Side-chain swaps in a minibinder against a HypC/HybG/HupF family chaperone

The target is a bacterial hydrogenase formation chaperone of the HypC/HybG/HupF family.

Target sequence: MCLAIPGKVLEIDNSVQPAMGKVSFGGIQKRVCLEWIPDVVVDDYVIVHVGFAISKMNEEEAQETLKLIEQMEGGLEELKADEPRDETRKQM

Starting minibinder, the initial reference: GYRVYRYVFRDRNGRERVVVIRIPLSDDLSDEDYELIANTLGVVAKRYAREGGRREAERMLNNLLDNLEELSEPARRMARRLFDDIIRQLQ

In silico complex, binder last:
């Protein structure tokens, strides 16, 4: 359920506290808290768990992991699969 | 009953600080909600231990709650409810 997904850091916003960033997961972008990784820079790969980056990952390993996740049904749609079946909600 | 999370970090003086986040069990919180609440409060606790300032810490909490898309409204309420206890542990 709580899948740790590698993502590429596209932007870092240190103008607010805590530090936030925009992270790409195979083309899907989400805001992620980066406070746990104070030395993160743009283009780094990070492991993200439930909205928070928890560690860096080697670029080569991250890209391979993302390929494997994209090949699995529901990999990048983990949050959608965990949502209640509510017919009034729009899918992402 | 509680879900209990423990964070260990160092303050500005290099002293080891431990914060214990006890989240009351609730039917309107998912497993992910507990982790989101704990992570949110853990980040706030770390910054408070290093920098102090209750108003600054509360502002950080609100920034996180406003910017994390995964947070449910019950989870937001719980994080706000537990904030004072977290700050009290670090005073």
């Amino acid at each position: 359920m709580c899948l740790a997904i590698p993502g590429k850091v596209l932007e870092i916003d240190n103008s607010v506290q805590p530090a936030m960033g925009k992270v790409s997961f195979g083309g899907i972008q989400k805001r992620v808290c980066l406070e746990w990784i104070p030395d993160v820079v743009v283009d780094d790969y990070v492991i993200v768990h439930v909205g928070f980056a928890i560690s860096k990952m080697n670029e080569e390993e991250a890209q391979e992991t993302l390929k494997l996740i994209e090949q699995m049904e529901g990999g990048l749609e983990e949050l959608k699969a965990d949502e209640p079946r509510d017919e009034t909600r729009k899918q992402m | 009953g509680y879900r209990v999370y423990r964070y260990v970090f160092r303050d500005r003086n290099g002293r080891e600080r431990v914060v214990v986040i006890r989240i009351p069990l609730s039917d309107d919180l998912s497993d992910e909600d507990y982790e989101l609440i704990a992570n949110t409060l853990g980040v706030v606790a770390k910054r408070y231990a290093r920098e102090g300032g209750r108003r600054e810490a509360e502002r950080m909490l609100n920034n996180l709650l406003d910017n994390l898309e995964e947070l449910s409204e019950p989870a937001r309420r719980m994080a706000r409810r537990l904030f004072d206890d977290i700050i009290r542990q670090l005073q």

All structures and changes in binding described here are computed predictions, not measurements.

The first variant, Asn13Arg + Lys46Arg + Leu68Ile, scores about level with the reference and is not kept. In the starting binder, Lys46 rests on target Trp36 and Leu68 on target Phe52, while Asn13 lies in a loop with no lasting contact. The variant cannot be placed reliably, so whether these contacts survive is unknown.

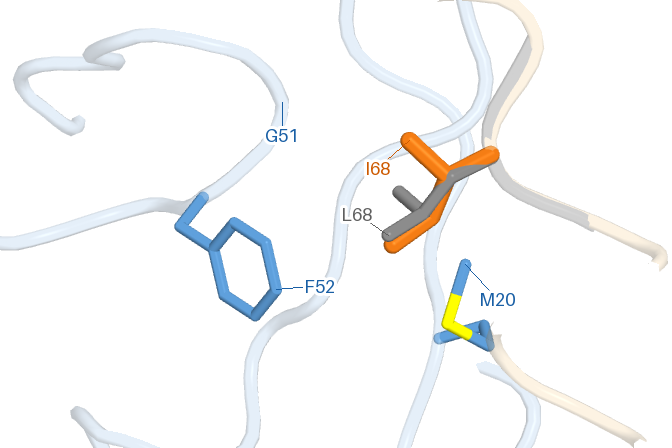
Leu68Ile overlaid on the reference pose, with the old side chain gray, the new one orange, and target Met20, Gly51 and Phe52 blue. Each close-up shows one of several predicted models, with close polar atoms joined by dashes; the text follows the consensus of the predictions, so the two can differ.

Glu32Arg is predicted to bind better and becomes the reference. The glutamate, in the binder's first helix, lies against target Cys2, whereas the arginine reaches target Val50 and forms a salt bridge with target Glu78. A long, positive side chain appears to suit this acidic neighbourhood. Elsewhere the binder gains contacts with target Met20 and Arg31, although its Tyr7 leaves target Trp36 and its Glu35 loses a hydrogen bond to target His49.

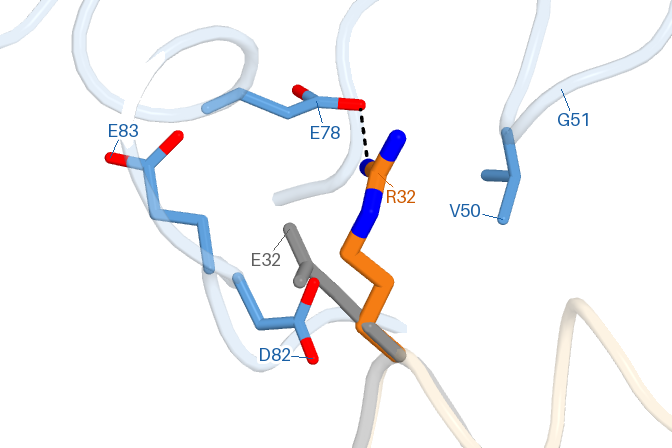
Glu32Arg near target Val50, Glu78, Asp82 and Glu83, with the old binder overlaid on the new pose.

Val8Phe leaves computed binding essentially unchanged, and the reference stands. The valine, on the binder's first strand, only grazes target Arg89, Lys90 and Met92. The phenylalanine finds no steady partner, so its larger ring presumably adds nothing to the interface.

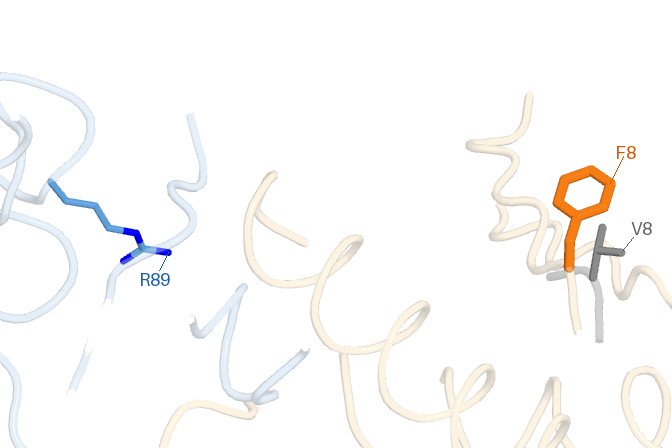
Val8Phe with target Arg89.

Asn67Ala scores about the same as the reference and is set aside. The asparagine, in the binder's second helix, touches target Met20 and hydrogen-bonds to target Arg31. Alanine keeps only the Met20 contact, which suggests that this hydrogen bond contributes little.

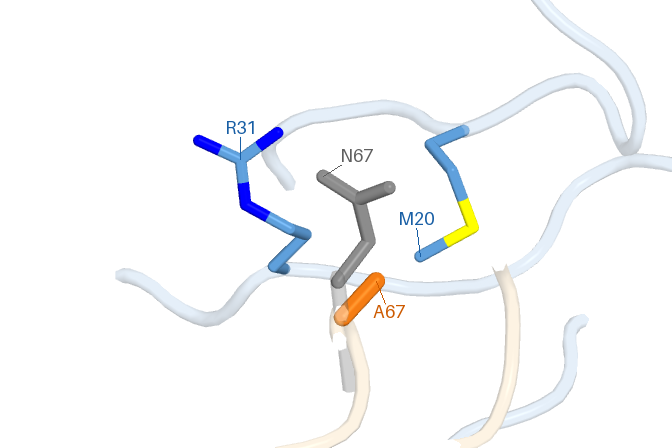
Asn67Ala with target Met20 and Arg31.

With Arg32Gln + Glu35Lys, computed binding goes down sharply. In the reference, binder Arg32 pairs with target Glu78, and binder Glu35 pairs with target Lys90 while touching Cys2 and Val50. Neutralising one charge and reversing the other would forfeit these salt bridges, but the variant's pose is too uncertain to confirm this.

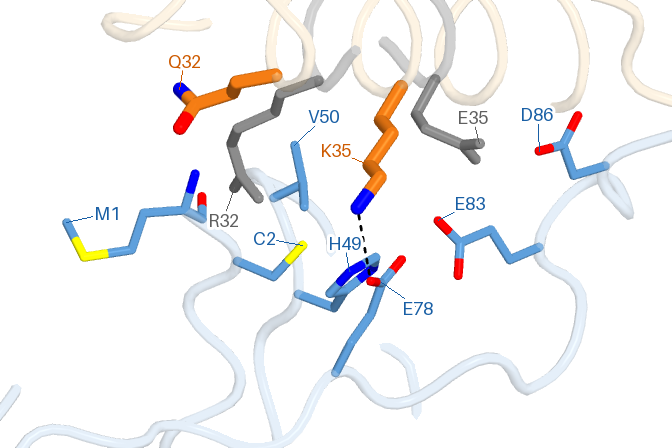
Arg32Gln + Glu35Lys with target Cys2, His49, Val50 and Glu78.

Arg32Glu + Met60Glu + Leu68Ile is expected to be a weaker binder. It removes the arginine facing target Glu78, puts a charge where methionine covers target Pro18, and reshapes the leucine against target Met20 and Phe52. No dependable pose emerges, though the loss fits the earlier preference for arginine over glutamate at binder position 32.

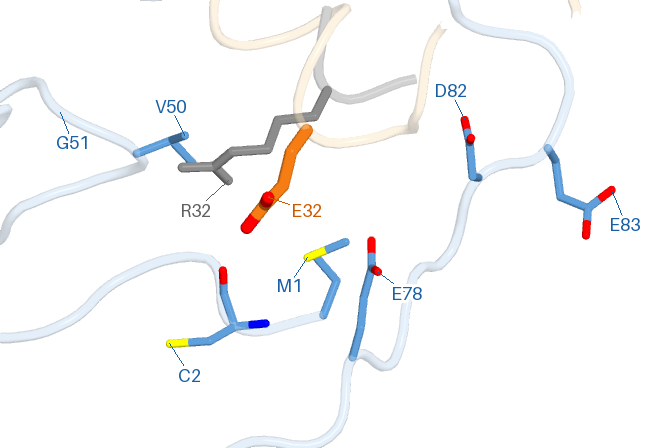
Arg32Glu with target Cys2, Val50, Glu78, Asp82 and Glu83.

Asn39Gln + Thr40Ile + Leu68Phe scores far above the reference and replaces it. Binder Asn39 hydrogen-bonds to the backbone of target Val50, while the longer glutamine bonds to target Trp36 and stays against Phe52. Isoleucine presses on that same Phe52, which threonine only brushes, and binder Phe68 meets it from a loop. Enclosing this ring in nonpolar side chains plausibly helps, although no swap can be credited alone.

The binder also shifts, restoring the contact of its Tyr7 with target Trp36 and the bond of its Glu35 to target His49. Its Lys46 gains a hydrogen bond to the Trp36 backbone, while some packing against target Cys33 and Arg31 is lost.

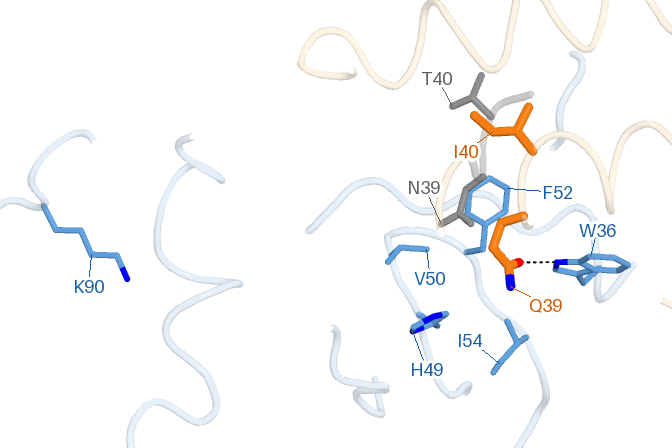
Asn39Gln + Thr40Ile with target Trp36, His49, Val50 and Phe52.

The modelled interaction gets weaker with Arg12Lys + Gln39Asn. Binder position 12 lies in a loop and makes no steady contact in either form, which points to position 39. There the shorter amide trades target Trp36 for the backbone of His49 and Val50. The binder moves, and the hydrogen bonds from its Glu35 and Lys46 disappear.

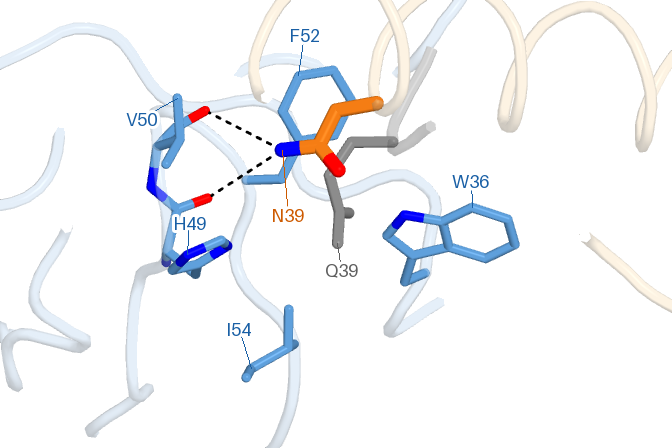
Gln39Asn with target Trp36, His49, Val50 and Phe52.

Glu35Asn + Gly42Ile + Leu64Met is predicted to bind much worse. In the reference, binder Glu35 bonds to target His49, Gly42 skims target Trp36, and Leu64 sits against target Pro18 and Phe52. A branched side chain in place of glycine could crowd the tryptophan, but without a trustworthy pose the cause remains open.

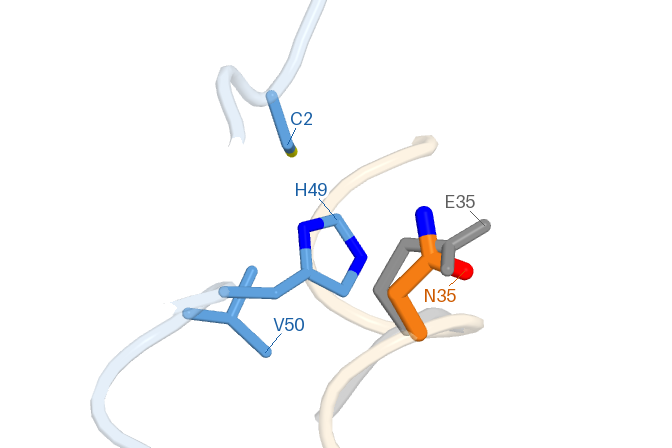
Glu35Asn overlaid on the reference pose, with target Cys2, His49 and Val50.

Arg32Ala scores far below the reference. In the current pose the arginine lies along target Cys2 and Val50, without its earlier salt bridge. Alanine scarcely reaches Cys2, and the binder shifts, so the arginine's length and packing probably matter as well as its charge.

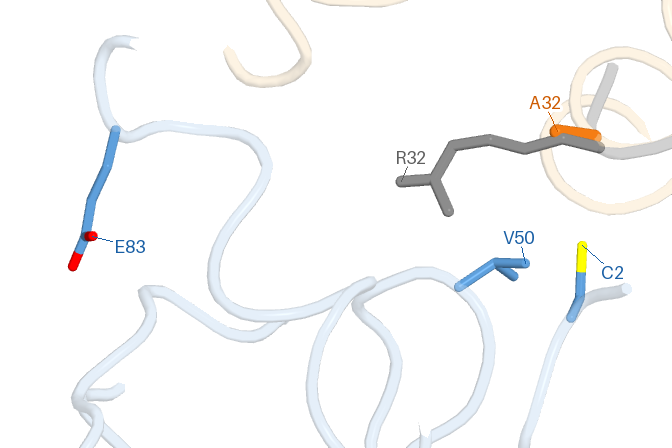
Arg32Ala with target Cys2, Val50 and Glu83.

Gln39Asn + Glu70Asn is expected to be a much weaker binder. Asn39 again turns from target Trp36 to the backbone of His49 and Val50, and the displaced binder loses the hydrogen bonds from its Glu35 and Lys46. Binder loop position 70 goes from no stable contact to a faint one with target Asp82 and Glu83, which does not explain the size of the drop.

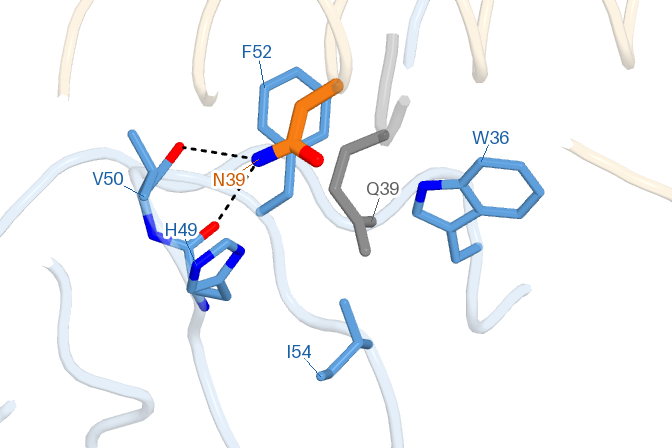
Gln39Asn beside target Trp36, His49, Val50 and Phe52.

For Tyr7Phe + Gln39Asn, computed binding goes down steeply. Without its hydroxyl, binder residue 7 no longer holds against target Trp36, and Asn39 repeats its switch to the target backbone, with the same hydrogen bonds lost. The return to asparagine is not tested alone, but the recurring pattern suggests that glutamine's extra methylene helps set the helix in place.

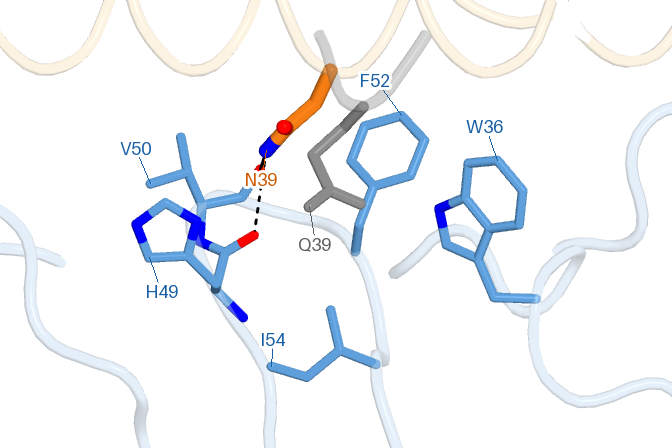
Gln39Asn among target Trp36, His49, Val50, Phe52 and Ile54.

Val43Leu is predicted to bind far worse. The valine, in the binder's first helix, nestles among target Glu35, Trp36 and Phe52, whereas the leucine variant has no reliable placement. Since both residues are hydrophobic, the likely problem is size or shape in a tight space.

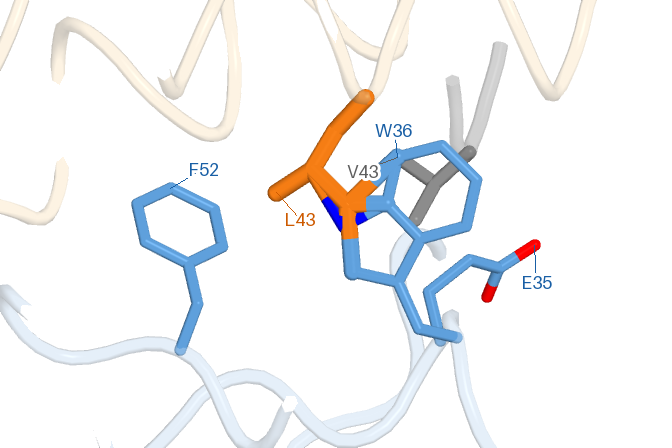
Val43Leu with target Glu35, Trp36 and Phe52.

With Glu35Lys + Arg47Val, the modelled interaction gets much weaker. In the reference, binder Glu35 hydrogen-bonds to target His49, while binder Arg47 touches target Gln17 and forms a salt bridge with the target's own Glu35. The new pose is uncertain. Every variant replacing binder Glu35 scores far lower, which hints that it matters, though each carries other swaps.

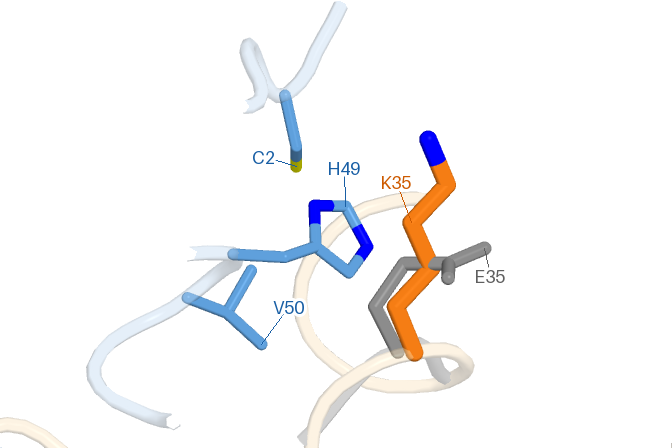
Glu35Lys overlaid on the reference pose, with target Cys2, His49 and Val50.

Ile40Asn + Phe68Trp scores far below the reference. The polar asparagine gives up most of isoleucine's contact with target Phe52, while the tryptophan still meets that ring and also target Gly51. The binder shifts, losing its Lys46 hydrogen bond and Arg47 salt bridge. Reduced nonpolar cover, excess bulk or both may be responsible.

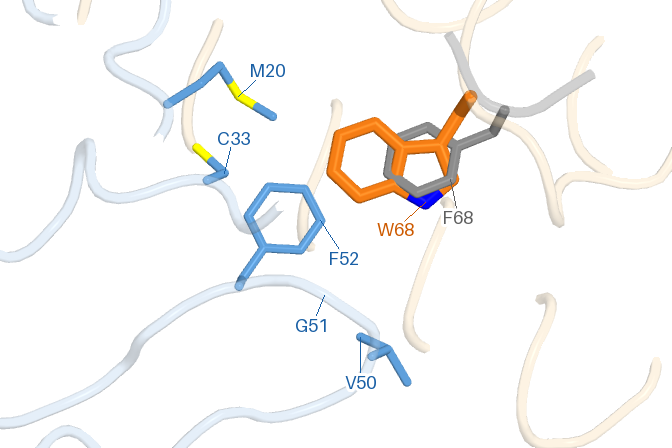
Phe68Trp near target Met20, Gly51 and Phe52, with the old binder overlaid on the new pose.

Gln39Tyr + Val43Met is expected to be a far weaker binder. Both original residues contact target Trp36 and Phe52, and both replacements are larger. Crowding would agree with the result for Val43Leu, but the variant cannot be positioned with enough confidence to show it.

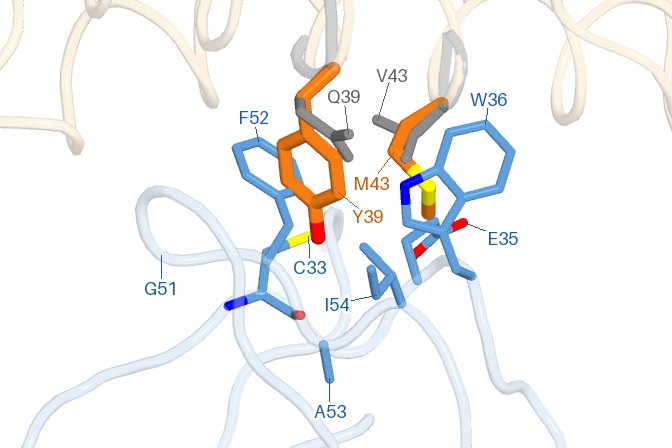
Gln39Tyr + Val43Met overlaid on the reference pose, with target Glu35, Trp36 and Phe52.

With Arg47Ser + Asn67Glu, computed binding goes up, and the variant becomes the reference. Serine abandons the arginine's contacts with target Gln17 and Glu35. At binder position 67, where asparagine now only skims the target, glutamate lies against Met20 and forms a salt bridge with Arg31. Binder Met60 and Asn63 also close on target Gln17, while Lys46 loses its bond to the target Trp36 backbone. The new charge pair may outweigh the lost one, though the swaps are not separated.

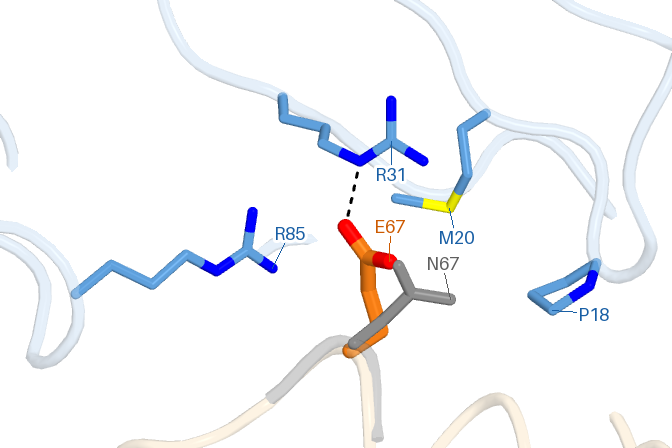
Asn67Glu with target Pro18, Met20, Arg31 and Arg85.

This last reference is the best design overall, carrying Glu32Arg + Asn39Gln + Thr40Ile + Arg47Ser + Asn67Glu + Leu68Phe. It is predicted to bind far better than the start, and its interface is modelled with confidence.

Final sequence: GYRVYRYVFRDRNGRERVVVIRIPLSDDLSDRDYELIAQILGVVAKSYAREGGRREAERMLNNLLDEFEELSEPARRMARRLFDDIIRQLQ

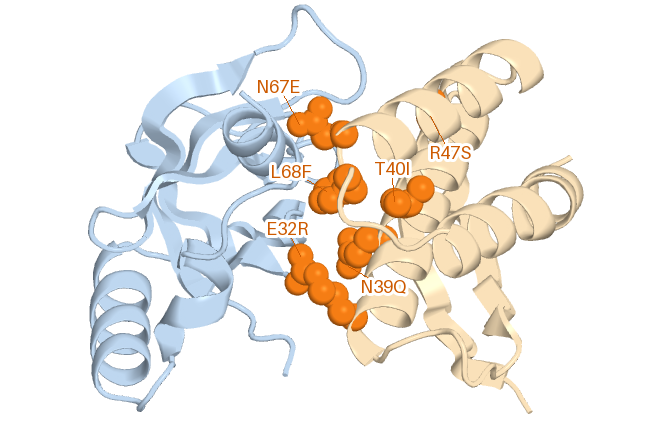
The final complex, with the target pale blue, the binder pale orange, and side chains that differ from the start as orange spheres.

The predictions favour a binder that fits closely around target Trp36 and Phe52. Binder Ile40, Leu64 and Phe68 give Phe52 a nonpolar surround, Tyr7 and Lys46 lie against Trp36, and a compact Val43 touches both rings. Binder position 39 appears to need an amide long enough to hydrogen-bond to Trp36. Around this core, the favoured binder has a long arginine at 32 against target Cys2 and Val50, glutamate at 35 for target His49, methionine at 60 over target Pro18, and glutamate at 67 opposite target Arg31.

The same predictions argue against enlarging binder Val43 or trimming Arg32. Less directly, because the evidence comes from combined swaps, they disfavour shortening Gln39, replacing binder Glu35, adding bulk at Gly42, and pairing a polar residue at 40 with tryptophan at 68.